The target is large ribosomal subunit protein uL14 from Nautilia profundicola.

Target sequence: MIQPFTRLKVADNSGAKEIMCIKVLGGSKRRYASVGDIIVASVKKALPNGKIKKGQVVKAVIVRTKKEVQRENGSLIRFDDNAAVIIDAKKEPIGTRIFGPIAREVRYEGFQKITSLAPEVL

Starting nanobody, numbered sequentially along the chain: QVQLVESGGGLVQPGGSLRLSCAASGFTFRDSILTWVRQAPGKGPEWIAVIDEDGTTYRTDSTKGRFTISRDNAKNTLYLQMTSLKPEDTALYYCAKIDEDDPGKSYRGPGTQVTVSS

A model of the two together, with the target as the first chain:
């Protein structure tokens, strides 16, 4: 489960490498976030001289969670890490490439550009 | 205009306590997500605690439960109660208001210095 102070890997080439959740955004799931949800986060690790700097506050969409996600058919999916993709104020990805698989719920939540850039959508 | 002004810092002995305050104006305080952040010399910012609009709080494990965030919506004031202070808690402490639509526009105050030394 993703909540404030959860650390996540950044699964894009934006320049940020690790972020820490400050706040979960959105409706009825405000305490916890899952795949397809948006968070506000602080950048904990970043590439030097990149446009995203350590300490910067960013928006991100969750693309993988270690916590299992239940699908409509009763099946469960989970990933080996918690990961997110950095987005701008218009909810567009800042990077141009997505690393690793992402949950299909990301597409259902309206992030079709992100799913189109990913190598696998599970 | 959003304004945040911290107070209550100072020099304190190890094991001591302090209560930091953050006076806020220029926005609807009761609807805001508020945080405490600290920054030690030569280190990046460390987020310590978050309080949301309904009073739900979150805090970093690094302070091991010694710090408690709270708010008083009638006074537009955010608090951080600090106990069992240690030298590693020495830092500039500031409050911040998170802008959910554009986090790059989030606001912080100038901070209040906490120094823990014998």
């Amino acid at each position: 489960m993703i909540q404030p102070f959860t650390r996540l890997k950044v699964a894009d080439n934006s320049g940020a490498k690790e972020i820490m959740c400050i706040k979960v955004l959105g409706g009825s799931k405000r305490r916890y976030a899952s795949v397809g949800d948006i968070i506000v986060a602080s950048v904990k690790k970043a590439l030097p001289n990149g446009k995203i700097k350590k300490g910067q506050v960013v928006k991100a969409v969750i693309v993988r969670t270690k916590k299992e996600v239940q699908r409509e058919n009763g099946s469960l999916i989970r990933f080996d890490d918690n990961a997110a993709v950095i987005i701008d104020a218009k909810k567009e990805p800042i990077g141009t490439r997505i690393f690793g698989p992402i949950a299909r719920e990301v597409r259902y939540e309206g992030f079709q550009k992100i799913t189109s850039l990913a190598p696998e959508v599970l | 205009q959003v304004q945040l002004v911290e107070s209550g810092g100072g020099l304190v002995q190890p094991g001591g306590s302090l209560r930091l305050s953050c006076a806020a104006s220029g926005f609807t305080f009761r609807d805001s997500i508020l945080t405490w952040v600290r920054q030690a010399p030569g280190k990046g910012p460390e987020w310590i605690a978050v309080i949301d609009e309904d009073g739900t709080t979150y805090r970093t494990d690094s302070t091991k439960g010694r710090f408690t965030i709270s708010r008083d919506n009638a006074k537009n004031t955010l608090y951080l109660q600090m106990t069992s202070l240690k030298p590693e808690d020495t830092a500039l402490y500031y409050c911040a208001k998170i802008d959910e639509d554009d986090p790059g526009k989030s606001y912080r105050g100038p901070g209040t210095q906490v120094t823990v030394s014998s």

All structures and binding outcomes here are computational predictions, not measurements.

## Variant 1: position 56

With glutamate in place of the binder's Thr56 in CDR2, predicted affinity is essentially unchanged. Threonine only grazes the target's Arg31, whereas glutamate rests against it. Salt bridges also appear from binder Asp52 to target Arg31 and from binder Glu100 to target Lys23. The added contacts bring no clear benefit, so the starting design remains the current lead.

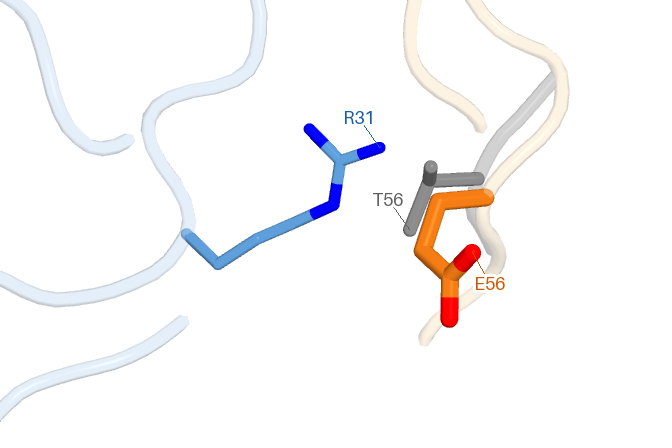
Glutamate (orange) in place of the binder's Thr56 (gray), with target Arg31 in blue. In every panel, a dashed line is a polar contact in that particular model; a bond that most other predictions lack is treated as absent in the text.

## Variant 2: positions 56, 100 and 101

Phenylalanine in place of Thr56, with tryptophan and tyrosine in place of CDR3's Glu100 and Asp101, gives a poorer predicted binder. In the current lead, both acidic residues hydrogen-bond through their backbones to target Lys59. The variant has no reliable placement, so losing acids near a lysine is only a possible cause.

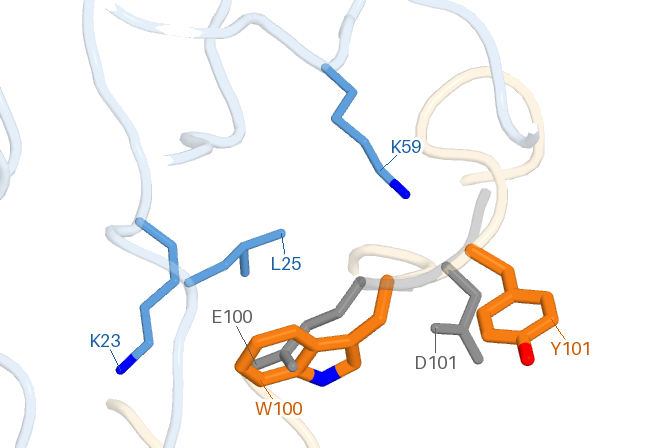
Tryptophan and tyrosine in place of Glu100 and Asp101, with target Lys23, Leu25 and Lys59.

## Variant 3: positions 35, 52 and 103

Valine in place of Thr35 in CDR1, glutamate in place of Asp52 in CDR2 and tryptophan in place of Pro103 in CDR3 are together predicted to be very harmful. The first two positions originally make little contact, but Pro103 sits against target Val40, Val57, Val58 and Lys59. Tryptophan may be too bulky there, though the new binding mode is too uncertain to tell.

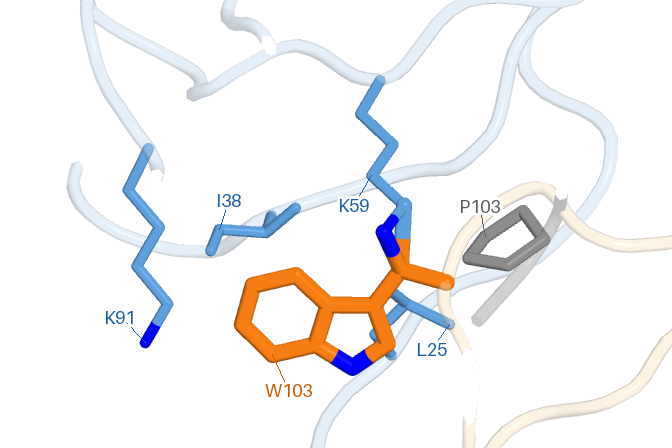
Tryptophan in place of Pro103, with the old binder overlaid on the new pose, and target Leu25, Ile38, Lys59 and Lys91.

## Variant 4: positions 33, 52 and 98

This variant puts methionine in place of Ile33 in CDR1, threonine in place of Asp52 and valine in place of Ile98 in CDR3. Its predicted affinity is far lower. In the current lead, Ile33 leans on target Lys23, and Ile98 on target Ile22 and Val40. That packing may be disturbed, but no dependable complex emerges to confirm it.

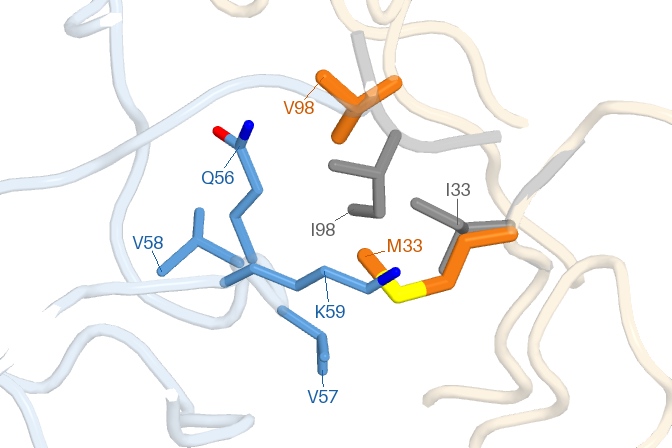
Methionine and valine in place of Ile33 and Ile98, with the old binder overlaid, and target Gln56 to Lys59.

## Variant 5: positions 33, 58 and 104

Carrying tryptophan in place of Ile33, leucine in place of Tyr58 in CDR2 and valine in place of Gly104 in CDR3, the nanobody underperforms in silico. Trp33 additionally reaches target Pro4, and Leu58 target Gln3, while Val104 finds no consistent partner. However, the binder's framework Trp47 loses its contact with target Met20 and its hydrogen bond to target Ser42, which may outweigh the gains.

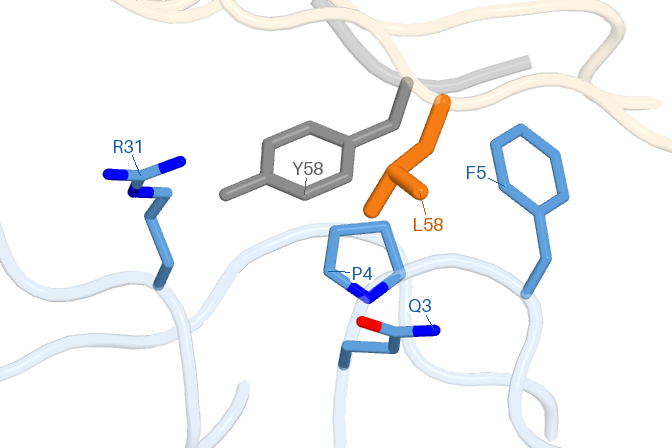
Leucine in place of Tyr58, with target Gln3, Pro4, Phe5 and Arg31.

## Variant 6: positions 101, 104 and 105

CDR3 receives glutamate in place of Asp101, proline in place of Gly104 and serine in place of Lys105. The variant is predicted to bind far worse. Of the original residues, only Asp101 makes a clear contact, its backbone bond to target Lys59. The new geometry is unresolved, and the contacts do not explain so large a drop.

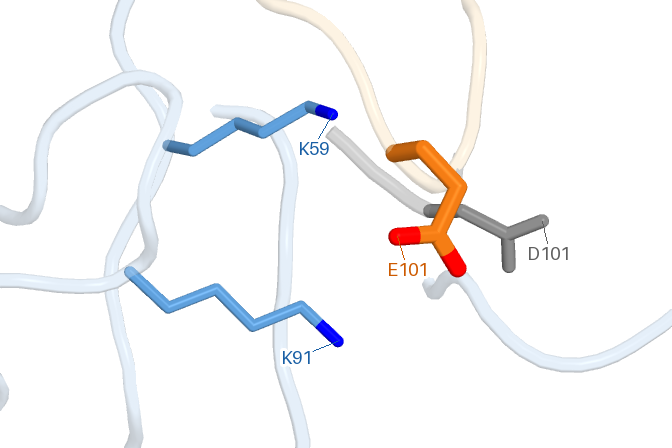
Glutamate in place of Asp101, with the old binder overlaid, and target Lys59 and Lys91.

## Variant 7: positions 35, 56 and 100

Methionine in place of Thr35, aspartate in place of Thr56 and tyrosine in place of Glu100 make a much poorer predicted binder. Both threonines merely brush the target, whereas Glu100 touches its Leu25 and Lys59. Position 100 is again a suspect, but the variant cannot be placed with confidence.

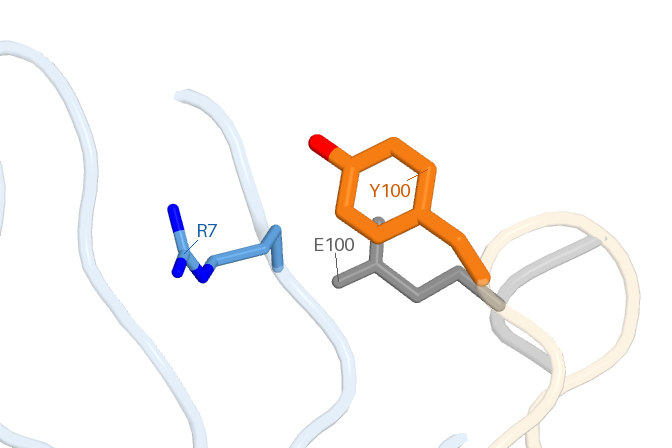
Tyrosine in place of Glu100, with the old binder overlaid, and target Arg7.

## Variant 8: positions 58, 101 and 103

With glutamine in place of Tyr58, tryptophan in place of Asp101 and leucine in place of Pro103, predicted affinity falls steeply. Tyr58 covers target Pro4 and Phe5, and Pro103 covers the target's valine cluster. The substitutions may upset both nonpolar patches at once, though no trustworthy pose shows how.

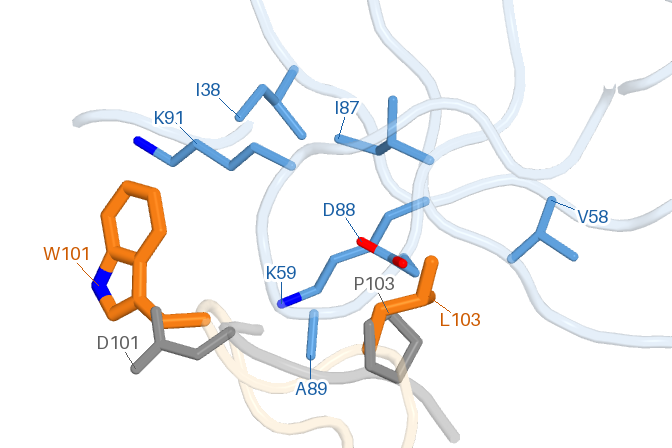
Leucine and tryptophan in place of Pro103 and Asp101, with the old binder overlaid, and target residues including Val58, Lys59 and Ala89.

## Variant 9: position 52

Tryptophan in place of Asp52, alone, is predicted to bind better than the starting design and becomes the current lead. Aspartate scarcely reaches target Lys23. Tryptophan lies against the target's Pro4, Lys23, Arg30 and Arg31 and hydrogen-bonds to its Ile22 backbone. Although this patch is basic, it seems better served by a broad ring, which can cover long lysine and arginine side chains, than by a short acid. Binder Glu100 also gains a salt bridge to target Lys23.

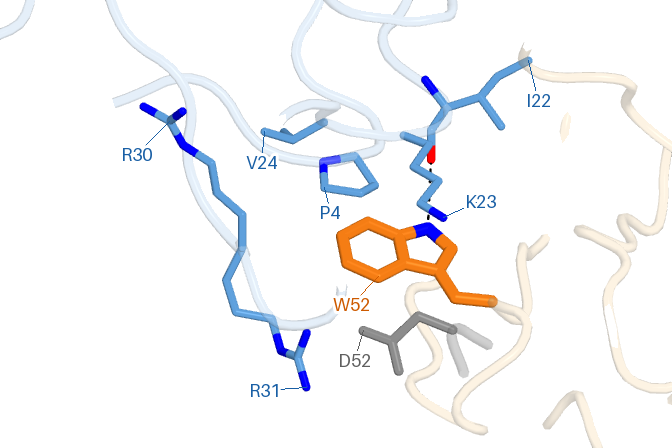
Tryptophan in place of Asp52, with target Pro4, Ile22, Lys23, Val24, Arg30 and Arg31.

## Variant 10: positions 33, 56 and 104

Leucine in place of Ile33, asparagine in place of Thr56 and proline in place of Gly104 are jointly predicted to be helpful, and all three carry forward. Leu33 keeps the contact with target Lys23, which binder Glu100 now also rests against. Asn56 gives up the hydrogen bond that threonine had by now formed with target Arg31, and Pro104 makes no lasting contact. The contacts hardly explain the gain; proline might stiffen CDR3, but it also appears in variant 6.

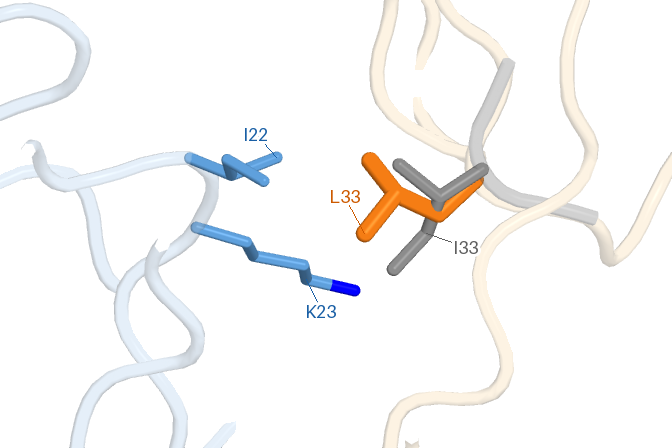
Leucine in place of Ile33, with target Ile22 and Lys23.

## Variant 11: positions 52, 59 and 103

Glutamine in place of Trp52, methionine in place of Arg59 in CDR2 and phenylalanine in place of Pro103 lower the predicted affinity. Glutamine only skims the patch that tryptophan covered. Phe103 meets target Ala89 instead of Val57, Val58 and Lys59, while binder position 59 stays peripheral. Either loss of packing could be responsible.

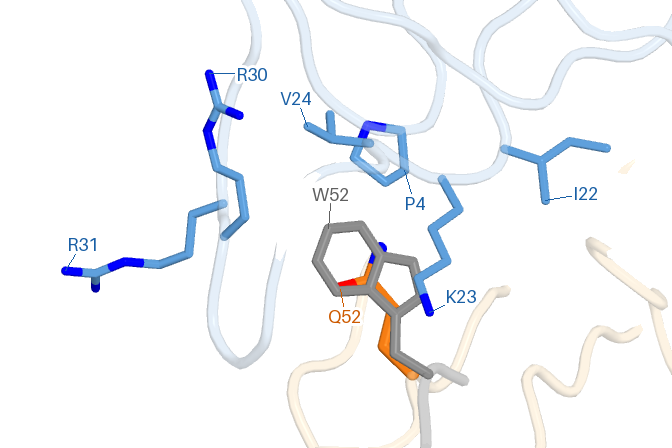
Glutamine in place of Trp52, with target Pro4, Ile22, Lys23, Val24, Arg30 and Arg31.

## Variant 12: position 101

Glutamate in place of Asp101 is predicted to be harmless but no real help, and the current lead stands. Aspartate at this stage lightly touches target Lys59, whereas glutamate forms a salt bridge and a backbone hydrogen bond with it. Binder Pro103 loses that lysine and binder Glu100 loses target Leu25, perhaps cancelling the benefit.

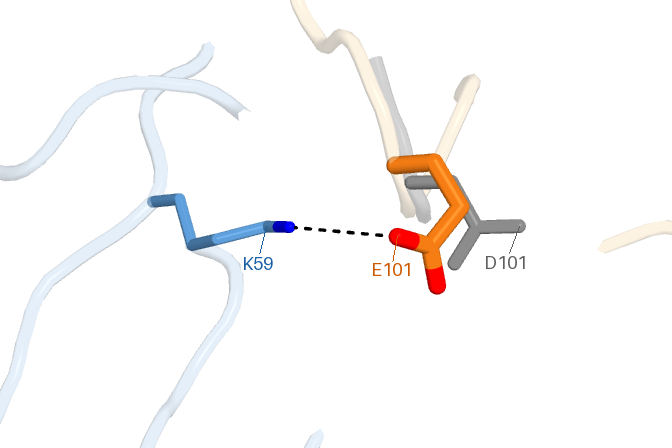
Glutamate in place of Asp101, with target Lys59.

## Variant 13: positions 34, 52 and 58

A variant with methionine in place of Leu34 in CDR1, threonine in place of Trp52 and histidine in place of Tyr58 severely underperforms in silico. Position 34 stays off the interface, and His58 retains target Pro4 and Phe5. Thr52 keeps none of tryptophan's contacts, making it the likeliest cause, although it is not tested alone.

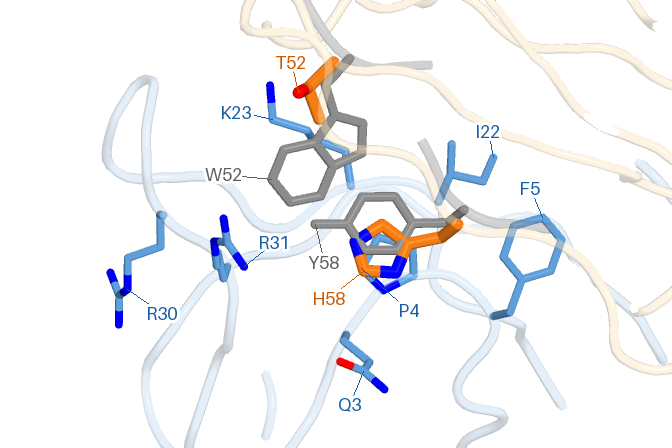
Threonine and histidine in place of Trp52 and Tyr58, with target residues including Pro4, Phe5, Lys23 and Arg31.

## Variant 14: positions 50, 58 and 100

With isoleucine in place of Val50 in CDR2, leucine in place of Tyr58 and aspartate in place of Glu100, the variant outperforms the current lead in silico and replaces it. The larger Ile50 adds target Pro4 and Phe5 to valine's contact with Ile22, and Leu58 adds target Gln3. Asp100 preserves the salt bridge to target Lys23 and gains a backbone hydrogen bond to target Lys59. Binder Trp52 shifts its hydrogen bond to the backbone of target Arg30. Fuller nonpolar packing may contribute, but the credit cannot be divided.

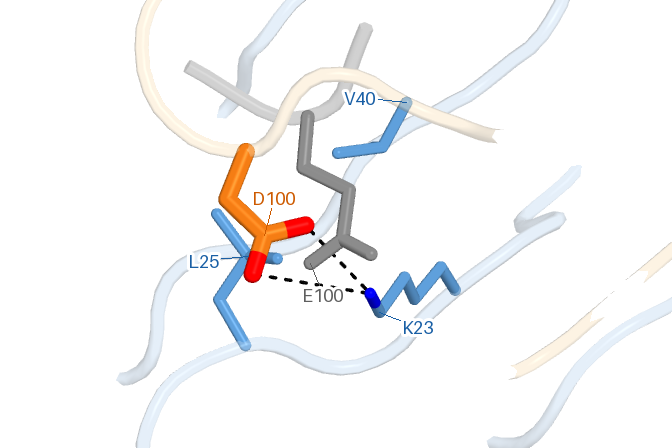
Aspartate in place of Glu100, with target Lys23, Leu25 and Val40.

## Variant 15: position 100

Glutamine in place of Asp100 yields a far poorer predicted binder and is not kept. Aspartate pairs with target Lys23 and touches target Leu25, while the glutamine variant has no credible pose. A neutral amide cannot form that salt bridge. Since the similarly sized glutamate is tolerated in earlier leads, charge probably matters more than length.

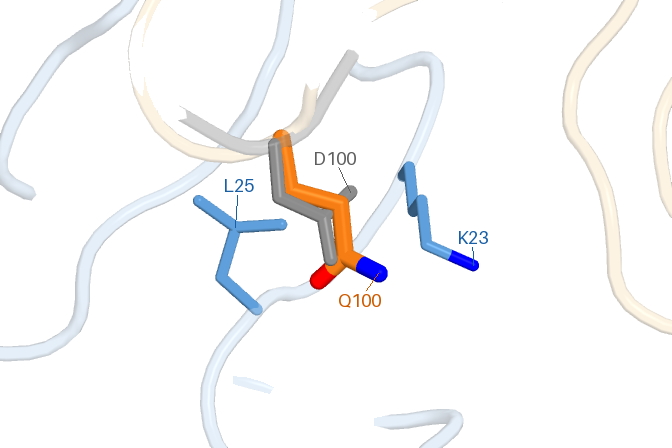
Glutamine in place of Asp100, with target Lys23 and Leu25.

## What the predictions favor

Variant 14 is the best design overall and is predicted to bind far better than the start, with a confidently modelled interface. It carries Leu33, Ile50, Trp52, Asn56, Leu58, Asp100 and Pro104.

Final sequence: QVQLVESGGGLVQPGGSLRLSCAASGFTFRDSLLTWVRQAPGKGPEWIAIIWEDGNTLRTDSTKGRFTISRDNAKNTLYLQMTSLKPEDTALYYCAKIDDDDPPKSYRGPGTQVTVSS

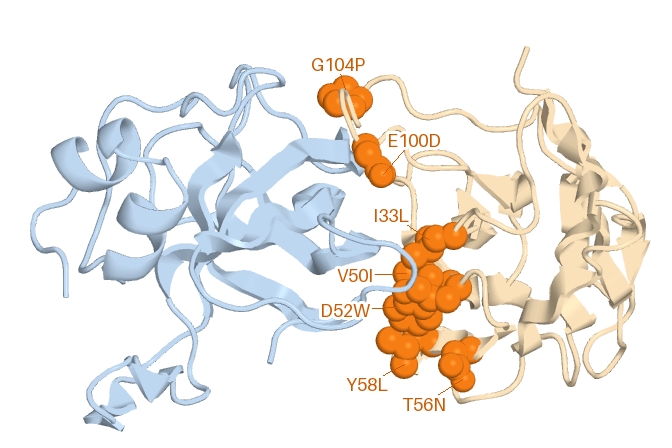
The final complex, with the target pale blue, the binder pale orange and side chains that differ from the start as orange spheres.

The predictions most clearly favor tryptophan at binder position 52, against target Pro4 and the basic loop from Lys29 to Arg31, and an acid at binder position 100, paired with target Lys23. Single substitutions support both.

Around these, they favor nonpolar packing. Binder Ile50 and Leu58 cover target Pro4 and Phe5, and binder Leu33 meets target Lys23. On the target's strands, binder Trp47 covers Met20, Ile22 and Ser42, while binder Ile98 and Pro103 share Val40. These preferences rest on contacts and combined substitutions, so they are less certain.

The predictions argue against small or polar residues at 52, neutral residues at 100 and, more tentatively, larger side chains at 103. Glutamate at 56 or 101 adds contacts with basic target residues without raising predicted affinity, so an extra charge pair is not in itself a reason to keep a substitution.